The starting design is an antibody Fv modelled against a type VII toxin-antitoxin system MntA family adenylyltransferase antitoxin from Fusobacteriaceae. All structures and binding effects here are computed, not measured, and reflect how a structure prediction model judges the interface.

Target: MDEIILKSIIECLKDFECKVIYIFGSYAIGKVNEESDIDIAFLSDKKIEKYDIFIKAQEISSKVNREIDLIDLKDSTTVFQNQVVRNGVVILDKEPIEREKFEIVVLKKYMELNELRKELLDDYSENLEEFIRSRRN

Starting design: VH: QVQLVESGGGLVKPGGSLRLSCVSSGFTFSDYAMSWVRQAPGGGLEWVANINSDGSSTYYVDSVKGRFTSSRDNTKNSLFLQLNSLRAEDTGIYYCTRWNLGLDNWGQGTLVTVSS VL: DVVLTQSPLSLPVILGQPASISCRSSQSPDEYIVFELRNWFQQRPGQSPRRLIYKTRFRDSGVPERFSGSGSGTDFTLEISRVEAEDVGIYYCMQSTFSSATFGQGTKVEIK

Predicted complex (target, then binder):
């Protein structure tokens, strides 16, 4: 990843008072060309309006000459948060304890979601098997 | 690029004190947590302490709790480790390190020798 | 209270051949994969340690592609696909949170 681009991202986001900034998606895993989008996720205690996020994304885009997707992790789904936490590259870890707390909560919520989905799928499979057996008799 | 320069090591008798310093450059010091790691002569690495970016939270390996105190001055790009009640087993090279998902940059180290 | 056990402690290698160093945690990282950090370090003779790998599998900037990391369960591994003379030194694994960190004992890599 380009250090100049990363420094530009961090500097542009200073007024958001970010505790953690992640880069995710194709740019984070090194499958990039000069026109690859940069996917950015951040964690901040500051409430930031969606309009301000949109404007900030455009500011970063003009400085680094790439399309920017900028996401507030507090306003995203558990599935998305898990994807970012597991696969993203942290470029700013200002409050490591707060990041650890956030990531633990994401992991727990994601595991709870998967347990509910497993129970529903297991119930469906059992009901289908019972229906098939009842037809034979 | 990122540079970390430790100083303040020396020879001290058991029960004595030292103050280690680390001056940083090449990055925005106040954006990063910092760490201390030591290495005994001929031995392996031991984590000693972590301090968050504004200095408000510190964590220590059990063997130094109550004896060592880490602090920082972000206006001087400086990290400190106060070593009190030193013991022979505290002898080693003390490294200043930058925290970024672990220990991403290391200084050259400063030698602390605790001997009668 | 995490203990890391490195294997082997001494690793004589042949130039151009692969090498592998393993690290086993006394505590499973599966419960805390997203926040427990696994690093690999290289310490060349007479030098400070240098990080090679963070978050189990990511190379730091400037680290040659011949170094790779992987991990599963309690075990994580550093591999060198083709050993070069400059790879001589001591390698350490680390597992940590911000409040506590543990290093392995070190693995001394030498050319046969």
């Amino acid at each position: 990843m380009d250090e100049i681009i990363l420094k530009s991202i961090i500097e542009c986001l200073k007024d958001f008072e970010c505790k953690v900034i992640y880069i995710f998606g194709s740019y984070a895993i090194g499958k990039v060309n000069e026109e690859s989008d940069i996917d950015i996720a951040f964690l901040s205690d500051k409430k930031i309006e969606k309009y301000d996020i949109f404007i900030k994304a455009q500011e970063i885009s003009s400085k680094v000459n790439r399309e920017i997707d900028l996401i507030d992790l507090k306003d995203s789904t558990t599935v998305f948060q898990n994807q970012v936490v597991r696969n993203g590259v942290v470029i700013l870890d200002k409050e490591p304890i707060e990041r650890e707390k956030f990531e633990i909560v994401v992991l727990k919520k994601y595991m709870e979601l998967n347990e509910l989905r497993k129970e529903l799928l297991d119930d469906y499979s059992e009901n289908l098997e019972e229906f098939i057996r009842s037809r034979r008799n | 690029q990122v540079q970390l320069v430790e100083s303040g090591g020396g020879l001290v008798k058991p029960g004595g004190s030292l103050r280690l310093s680390c001056v940083s450059s090449g990055f925005t010091f106040s954006d990063y947590a910092m760490s201390w790691v030591r290495q005994a002569p001929g031995g392996g690495l031991e984590w000693v302490a972590n301090i968050n970016s504004d200095g408000s939270s510190t964590y220590y390996v059990d063997s130094v709790k109550g004896r060592f105190t880490s602090s920082r001055d972000n206006t001087k790009n400086s990290l400190f480790l106060q070593l009190n009640s030193l013991r022979a087993e505290d002898t080693g090279i003390y490294y200043c390190t930058r925290w970024n998902l672990g220990l991403d940059n290391w200084g050259q180290g400063t030698l602390v020798t605790v001997s009668s | 209270d995490v203990v890391l056990t490195q294997s082997p402690l001494s690793l004589p290698v042949i130039l151009g051949q692969p090498a592998s160093i393993s690290c086993r945690s006394s505590q499973s990282p599966d419960e805390y994969i997203v926040f427990e950090l696994r690093n690999w370090f290289q310490q060349r003779p007479g030098q400070s340690p240098r990080r090679l790998i963070y978050k189990t599998r990511f190379r730091d900037s400037g680290v040659p592609e011949r170094f790779s990391g992987s991990g599963s369960g309690t075990d994580f591994t550093l591999e060198i696909s083709r050993v070069e003379a400059e790879d001589v030194g001591i390698y350490y694994c680390m597992q940590s949170t911000f409040s506590s960190a543990t290093f392995g004992q070190g693995t001394k890599v030498e050319i046969k």

Binder residues carry H: (heavy) or L: (light) and are numbered sequentially along each chain; target residues have no prefix.

The Fv sits mainly over the stretch from Val85 to Leu107. H:Leu101 covers Val90, while H:Ala33, H:Tyr59, H:Trp99 and L:Phe98 gather around Pro96 and Ile97. L:Val34 and L:Phe35 lie along the helix bearing Ile104 and Leu107. H:Asp31 forms a salt bridge with Lys14, and L:Lys55 hydrogen-bonds to the target's backbone.

## Round 1: H:L101K, L:V34T

Polar replacements go in where H:Leu101 meets Val90 and L:Val34 meets Leu107. The pair is predicted to impair binding severely. No reliable pose emerges, plausibly because one or both sites need a nonpolar partner.

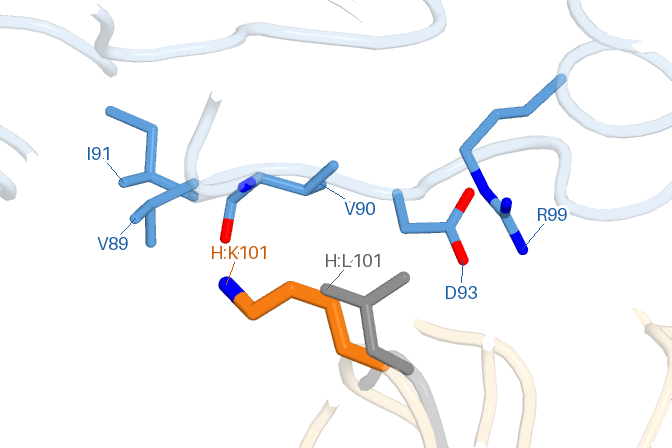
H:L101K overlaid on the earlier pose near Val90 and Arg99, with the old side chain gray, the new one orange and target residues blue. Only one of the repeated predictions is pictured each time, with dashes for its possible hydrogen bonds; a bond that most other predictions lack is treated as absent in the text.

## Round 2: H:D31P, L:F98L

H:Asp31 pairs with Lys14 and touches Leu92; L:Phe98 covers Pro96 and Ile97, its backbone bonding to Glu100. The change is computed to be roughly neutral and is not kept. The Fv docks differently, with proline grazing Ile29 through Lys31 and leucine on Val89, so this says little about the original contacts.

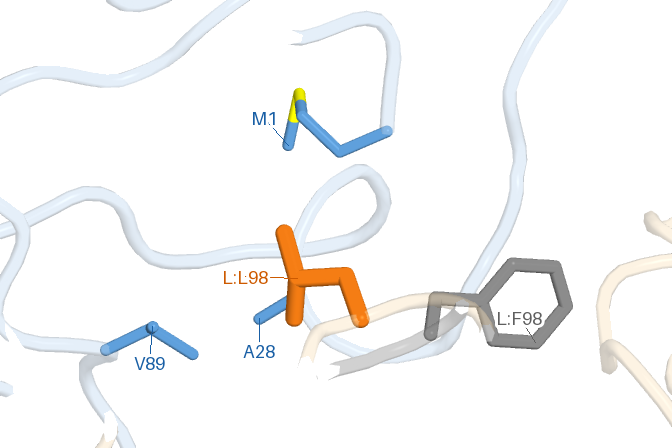
L:F98L near Met1, Ala28 and Val89, with the old binder overlaid on the new pose.

## Round 3: L:I33N, L:S61E, L:F98V

Of these residues, only L:Phe98 has steady partners: Pro96, Ile97 and Glu100. The set is computed to be unfavorable. Valine meets Met1 in a different pose, and the other two remain unengaged. Valine may be too short for the original patch, though its effect is not isolated.

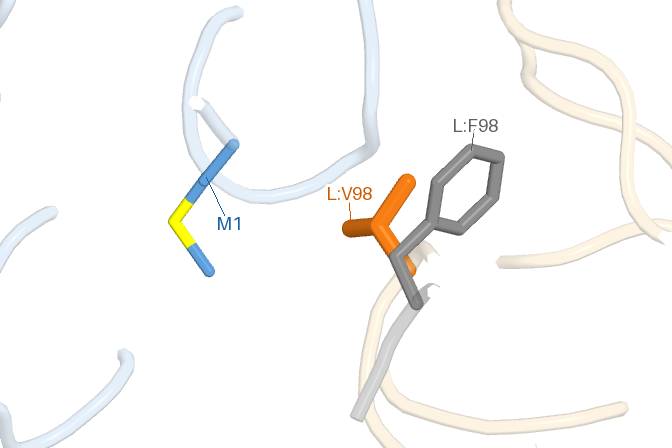
L:F98V near Met1, with the old binder overlaid on the new pose.

## Round 4: H:T28Y, L:T97H

Two threonines, which only brush Lys14 and Glu100 respectively, give way to rings. This is predicted to impair binding greatly, and no dependable pose remains. Perhaps the rim lacks room, but such faint contacts do not explain the loss.

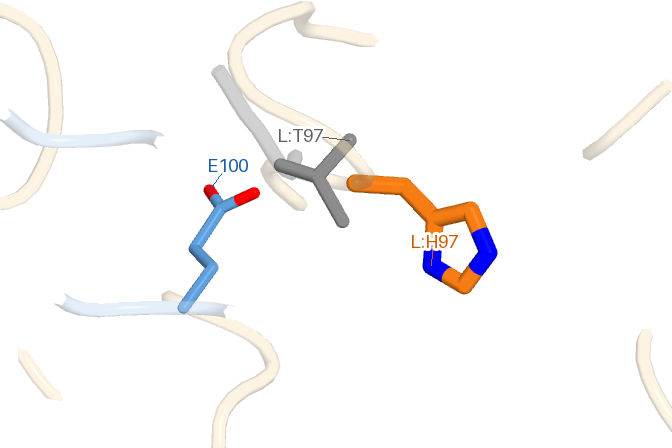
L:T97H overlaid on the earlier pose near Glu100.

## Round 5: H:N100L, L:D30E, L:E36S

H:Asn100 grazes Val90 and Asp93, while neither light-chain acid has a steady partner. The combination is computed to be strongly favorable and becomes the incumbent.

H:Leu100 settles against Val90, L:Glu30 brushes Ile104, and L:Ser36 makes no lasting contact. H:Ser53 also gains a backbone-to-backbone hydrogen bond with Lys94. Better nonpolar cover for Val90 is a likely contributor, although the three replacements cannot be separated.

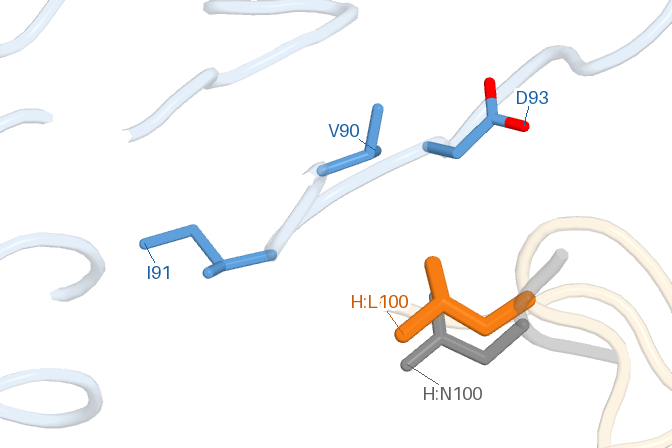
H:N100L beside Val90, Ile91 and Asp93.

## Round 6: L:Y32S, L:K55T

In the incumbent, L:Tyr32 rests on Ile104, and L:Lys55 bonds to the backbone of Val85, Arg86 and Gly88. Shortening both is predicted to impair binding sharply. Neither new residue holds a contact. The pose shifts, bringing L:Val34 onto Ile104 but breaking heavy-chain bonds to Ile91 and Lys94. Threonine probably cannot reach the carbonyls that lysine's amine serves.

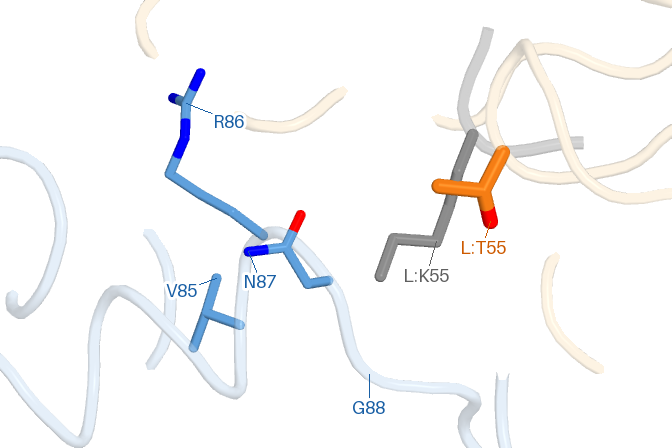
L:K55T beside Val85, Arg86, Asn87 and Gly88.

## Round 7: H:Y32W, L:F58Y

H:Tyr32 hydrogen-bonds to the Ile91 backbone, and L:Phe58 lies against Asn87. These aromatic exchanges are computed to be highly unfavorable. Tryptophan contacts Leu92 instead, the new tyrosine bonds to the Asn87 backbone, and H:Ser53 loses its backbone pairing with Lys94. Added bulk may disturb the neighboring fit more than the new bond can repay.

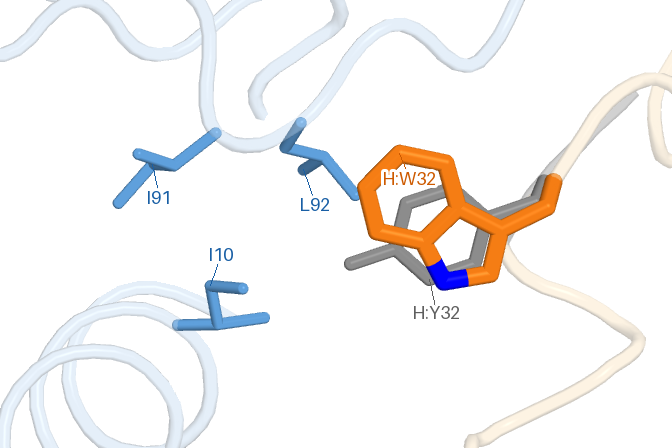
H:Y32W beside Ile10, Ile91 and Leu92.

## Round 8: L:Y32E, L:R57K, L:F98N

L:Tyr32 touches Ile104, L:Arg57 bonds to Asn87, and L:Phe98 covers Pro96 and Ile97. Replacing them is predicted to impair binding heavily. Of their contacts, only the backbone bond from L:Asn98 to Glu100 survives. Glutamate and asparagine presumably make poor partners for nonpolar surfaces, and lysine lacks arginine's spread of hydrogen-bond donors.

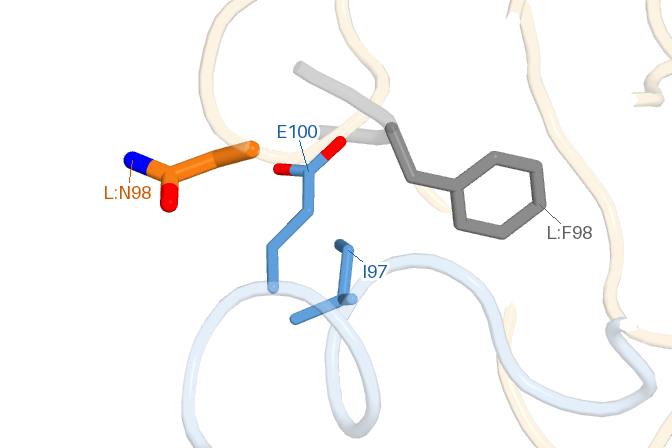
L:F98N near Ile97 and Glu100, with the old binder overlaid on the new pose.

## Round 9: H:S53Q, L:E30W, L:Y32F

H:Ser53 nestles against Lys94, bonding through both backbone and side chain; L:Glu30 brushes Ile104, and L:Tyr32 rests on it. The result is computed to be very unfavorable. Glutamine bonds to the Asp93 and Lys94 backbone, but the pose shifts and both light-chain positions disengage. H:Ala33 and H:Trp99 leave Pro96, and H:Tyr32 releases Ile91. The longer glutamine may hold the heavy chain away.

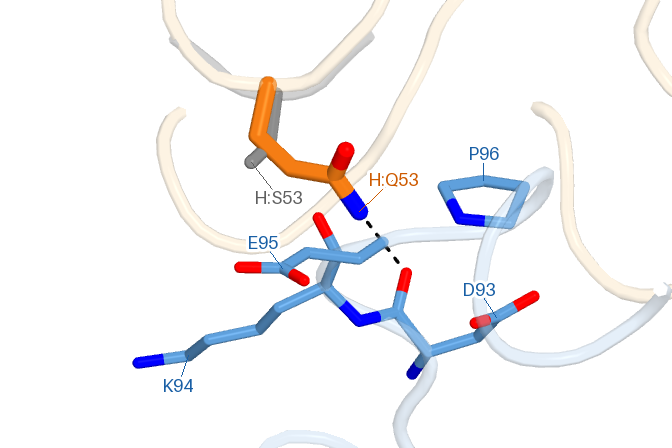
H:S53Q near Asp93, Lys94 and Pro96, with the old binder overlaid on the new pose.

## Round 10: H:Y32F, H:A33K, L:S99N

H:Tyr32 bonds to Ile91, H:Ala33 sits against Pro96, and L:Ser99 skims Ile97. Together the replacements are predicted to impair binding markedly. The Fv relocates, with the heavy-chain pair grazing Ile29 and asparagine bonding to the Met1 backbone. A long, charged lysine probably cannot fit where alanine meets Pro96.

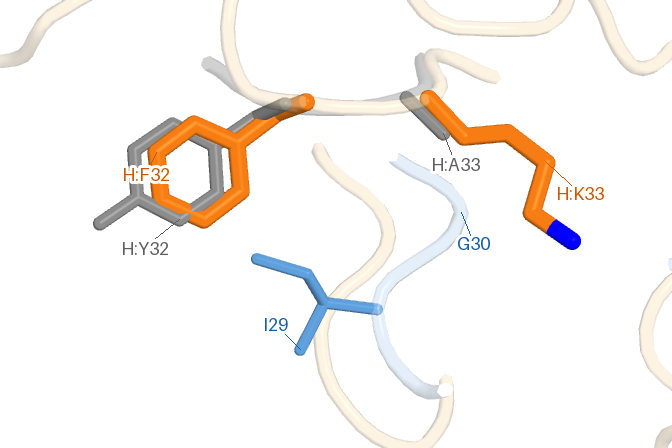
H:A33K and H:Y32F near Ile29 and Gly30, with the old binder overlaid on the new pose.

## Round 11: H:Y32S, L:F35M

H:Tyr32 holds the Ile91 backbone, and the incumbent's L:Phe35 leans on Arg86. Predicted binding is about unchanged, so the incumbent stays. Serine has no steady partner, while methionine lies on Glu100 and Ile104. Either the tyrosine's bond is dispensable or methionine's packing offsets its loss.

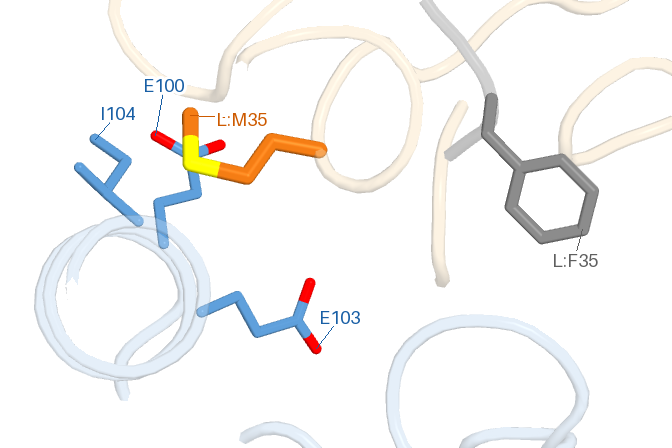
L:F35M near Glu100, Glu103 and Ile104, with the old binder overlaid on the new pose.

## Round 12: H:L100K, L:E30A

H:Leu100 covers Val90, and L:Glu30 lightly touches Ile104. This pair is computed to be strongly unfavorable. In a shifted pose, lysine only skims Val90 and Ile91, alanine is unengaged, and H:Ser53 loses its backbone pairing with Lys94. Charge appears ill suited to this nonpolar patch, echoing round 1.

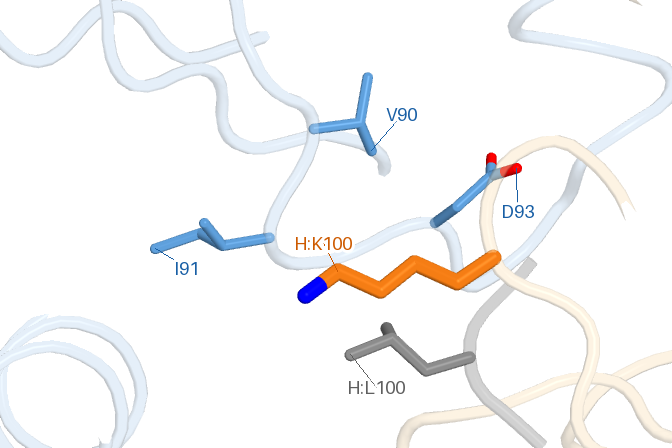
H:L100K beside Val90, Ile91 and Asp93.

## Round 13: H:Y32K, L:E31D

H:Tyr32 bonds to Ile91, while L:Glu31 forms a salt bridge with Arg86 and touches Leu107. The replacements are predicted to impair binding greatly. The Fv docks differently, leaving lysine without a partner and aspartate just reaching Leu92. The shorter acid may miss Arg86, or the added positive charge may be unwelcome.

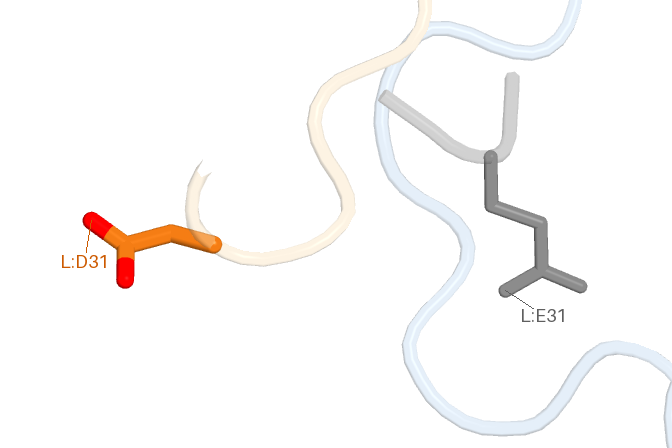
L:E31D with the old binder overlaid on the new pose and no target residue near enough to draw.

## Round 14: H:S53T, H:L101P, L:F98L

H:Ser53 engages Lys94, H:Leu101 covers Val90, and L:Phe98 spans Pro96 and Ile97. The trio is computed to be about neutral and is not carried forward.

Leucine preserves the phenylalanine's contacts, threonine stays on Lys94 without the backbone pairing, and proline meets Val90, Asp93 and Arg99. A shift adds packing at Val89, Leu92 and Met111, but parts H:Ala33 from Pro96 and L:Lys55 from Arg86. Gains and losses seem to cancel.

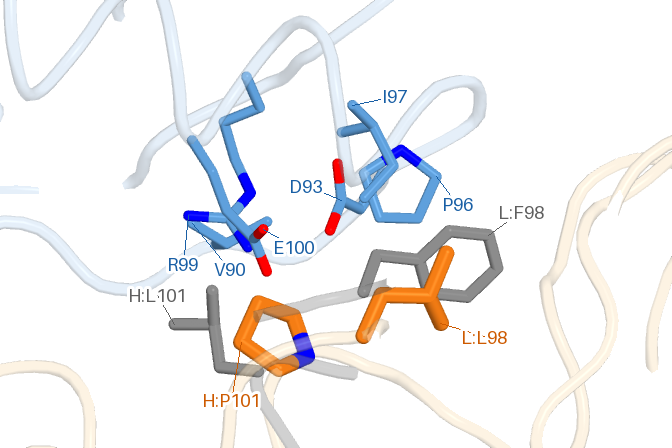
L:F98L and H:L101P beside Val90, Pro96, Ile97 and Arg99.

## Round 15: H:L101I, L:E30D

H:Leu101, on Val90, becomes its isomer, and L:Glu30, at the edge of Ile104, reverts to aspartate. This is predicted to improve binding and becomes the incumbent. Isoleucine keeps Val90 and adds Arg99, aspartate has no steady contact, and L:Lys55 gives up its bond to Arg86. Branching nearer the backbone may fit this surface better, though the reversion could also contribute.

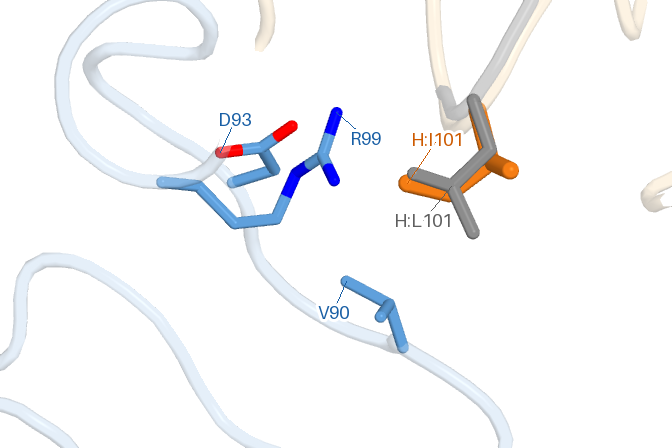
H:L101I beside Val90, Asp93 and Arg99.

## Round 16: H:Y59I, L:F98V

Both aromatic residues rest on Ile97, and L:Phe98 also covers Pro96. Their smaller replacements are computed to be highly unfavorable. Both still touch Ile97 and the backbone bond to Glu100 persists, but valine misses Pro96, the pose shifts, and L:Phe58 leaves Asn87. As in round 3, valine may lack the reach of phenylalanine or leucine.

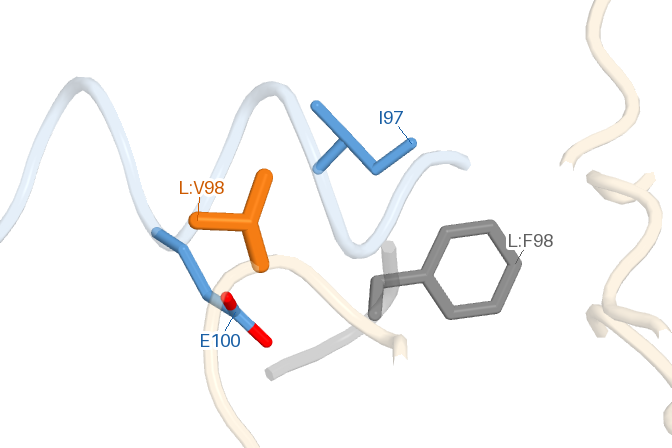
L:F98V near Ile97 and Glu100, with the old binder overlaid on the new pose.

## What the predictions favor

The best design comes from round 15 and is predicted to improve binding greatly over the start. It carries H:N100L, H:L101I and L:E36S; contacts do not explain what, if anything, the serine contributes.

Final design: VH: QVQLVESGGGLVKPGGSLRLSCVSSGFTFSDYAMSWVRQAPGGGLEWVANINSDGSSTYYVDSVKGRFTSSRDNTKNSLFLQLNSLRAEDTGIYYCTRWLIGLDNWGQGTLVTVSS VL: DVVLTQSPLSLPVILGQPASISCRSSQSPDEYIVFSLRNWFQQRPGQSPRRLIYKTRFRDSGVPERFSGSGSGTDFTLEISRVEAEDVGIYYCMQSTFSSATFGQGTKVEIK

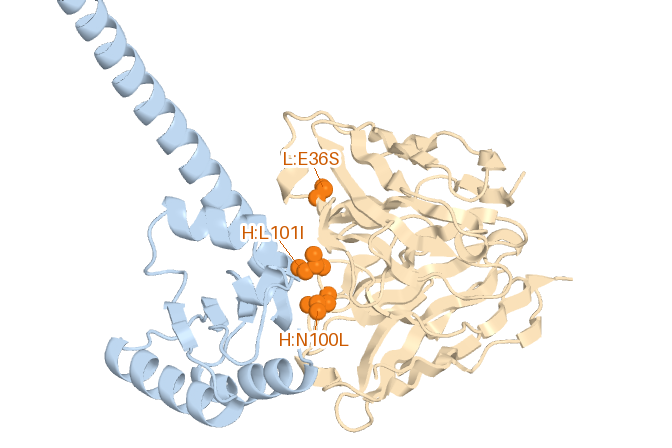
The final complex, with the target pale blue, the binder pale orange and side chains that differ from the start as orange spheres.

The predictions favor branched nonpolar side chains, H:Leu100 and H:Ile101, over Val90, Ile91 and Arg99. Around Pro96 and Ile97 they favor a small H:Ala33 among the aromatics H:Tyr59, H:Trp99 and L:Phe98, with leucine apparently tolerated at the last. L:Val34 and L:Phe35 provide nonpolar cover for Leu107 and Ile104.

The favored polar contacts frame this packing. Acidic H:Asp31 pairs with Lys14 and Lys94, compact H:Ser53 bonds to the Lys94 backbone, long L:Lys55 reaches the backbone of Val85 and Gly88, and L:Arg57 and L:Phe58 meet Asn87. H:Tyr32 bonds to Ile91, although one variant does about as well without it.

Because every round combines replacements, the cautions are inferences. The predictions argue against lysine facing Val90 or Pro96, much more bulk at H:Tyr32 or H:Ser53, shortening L:Lys55, and valine or asparagine in place of L:Phe98.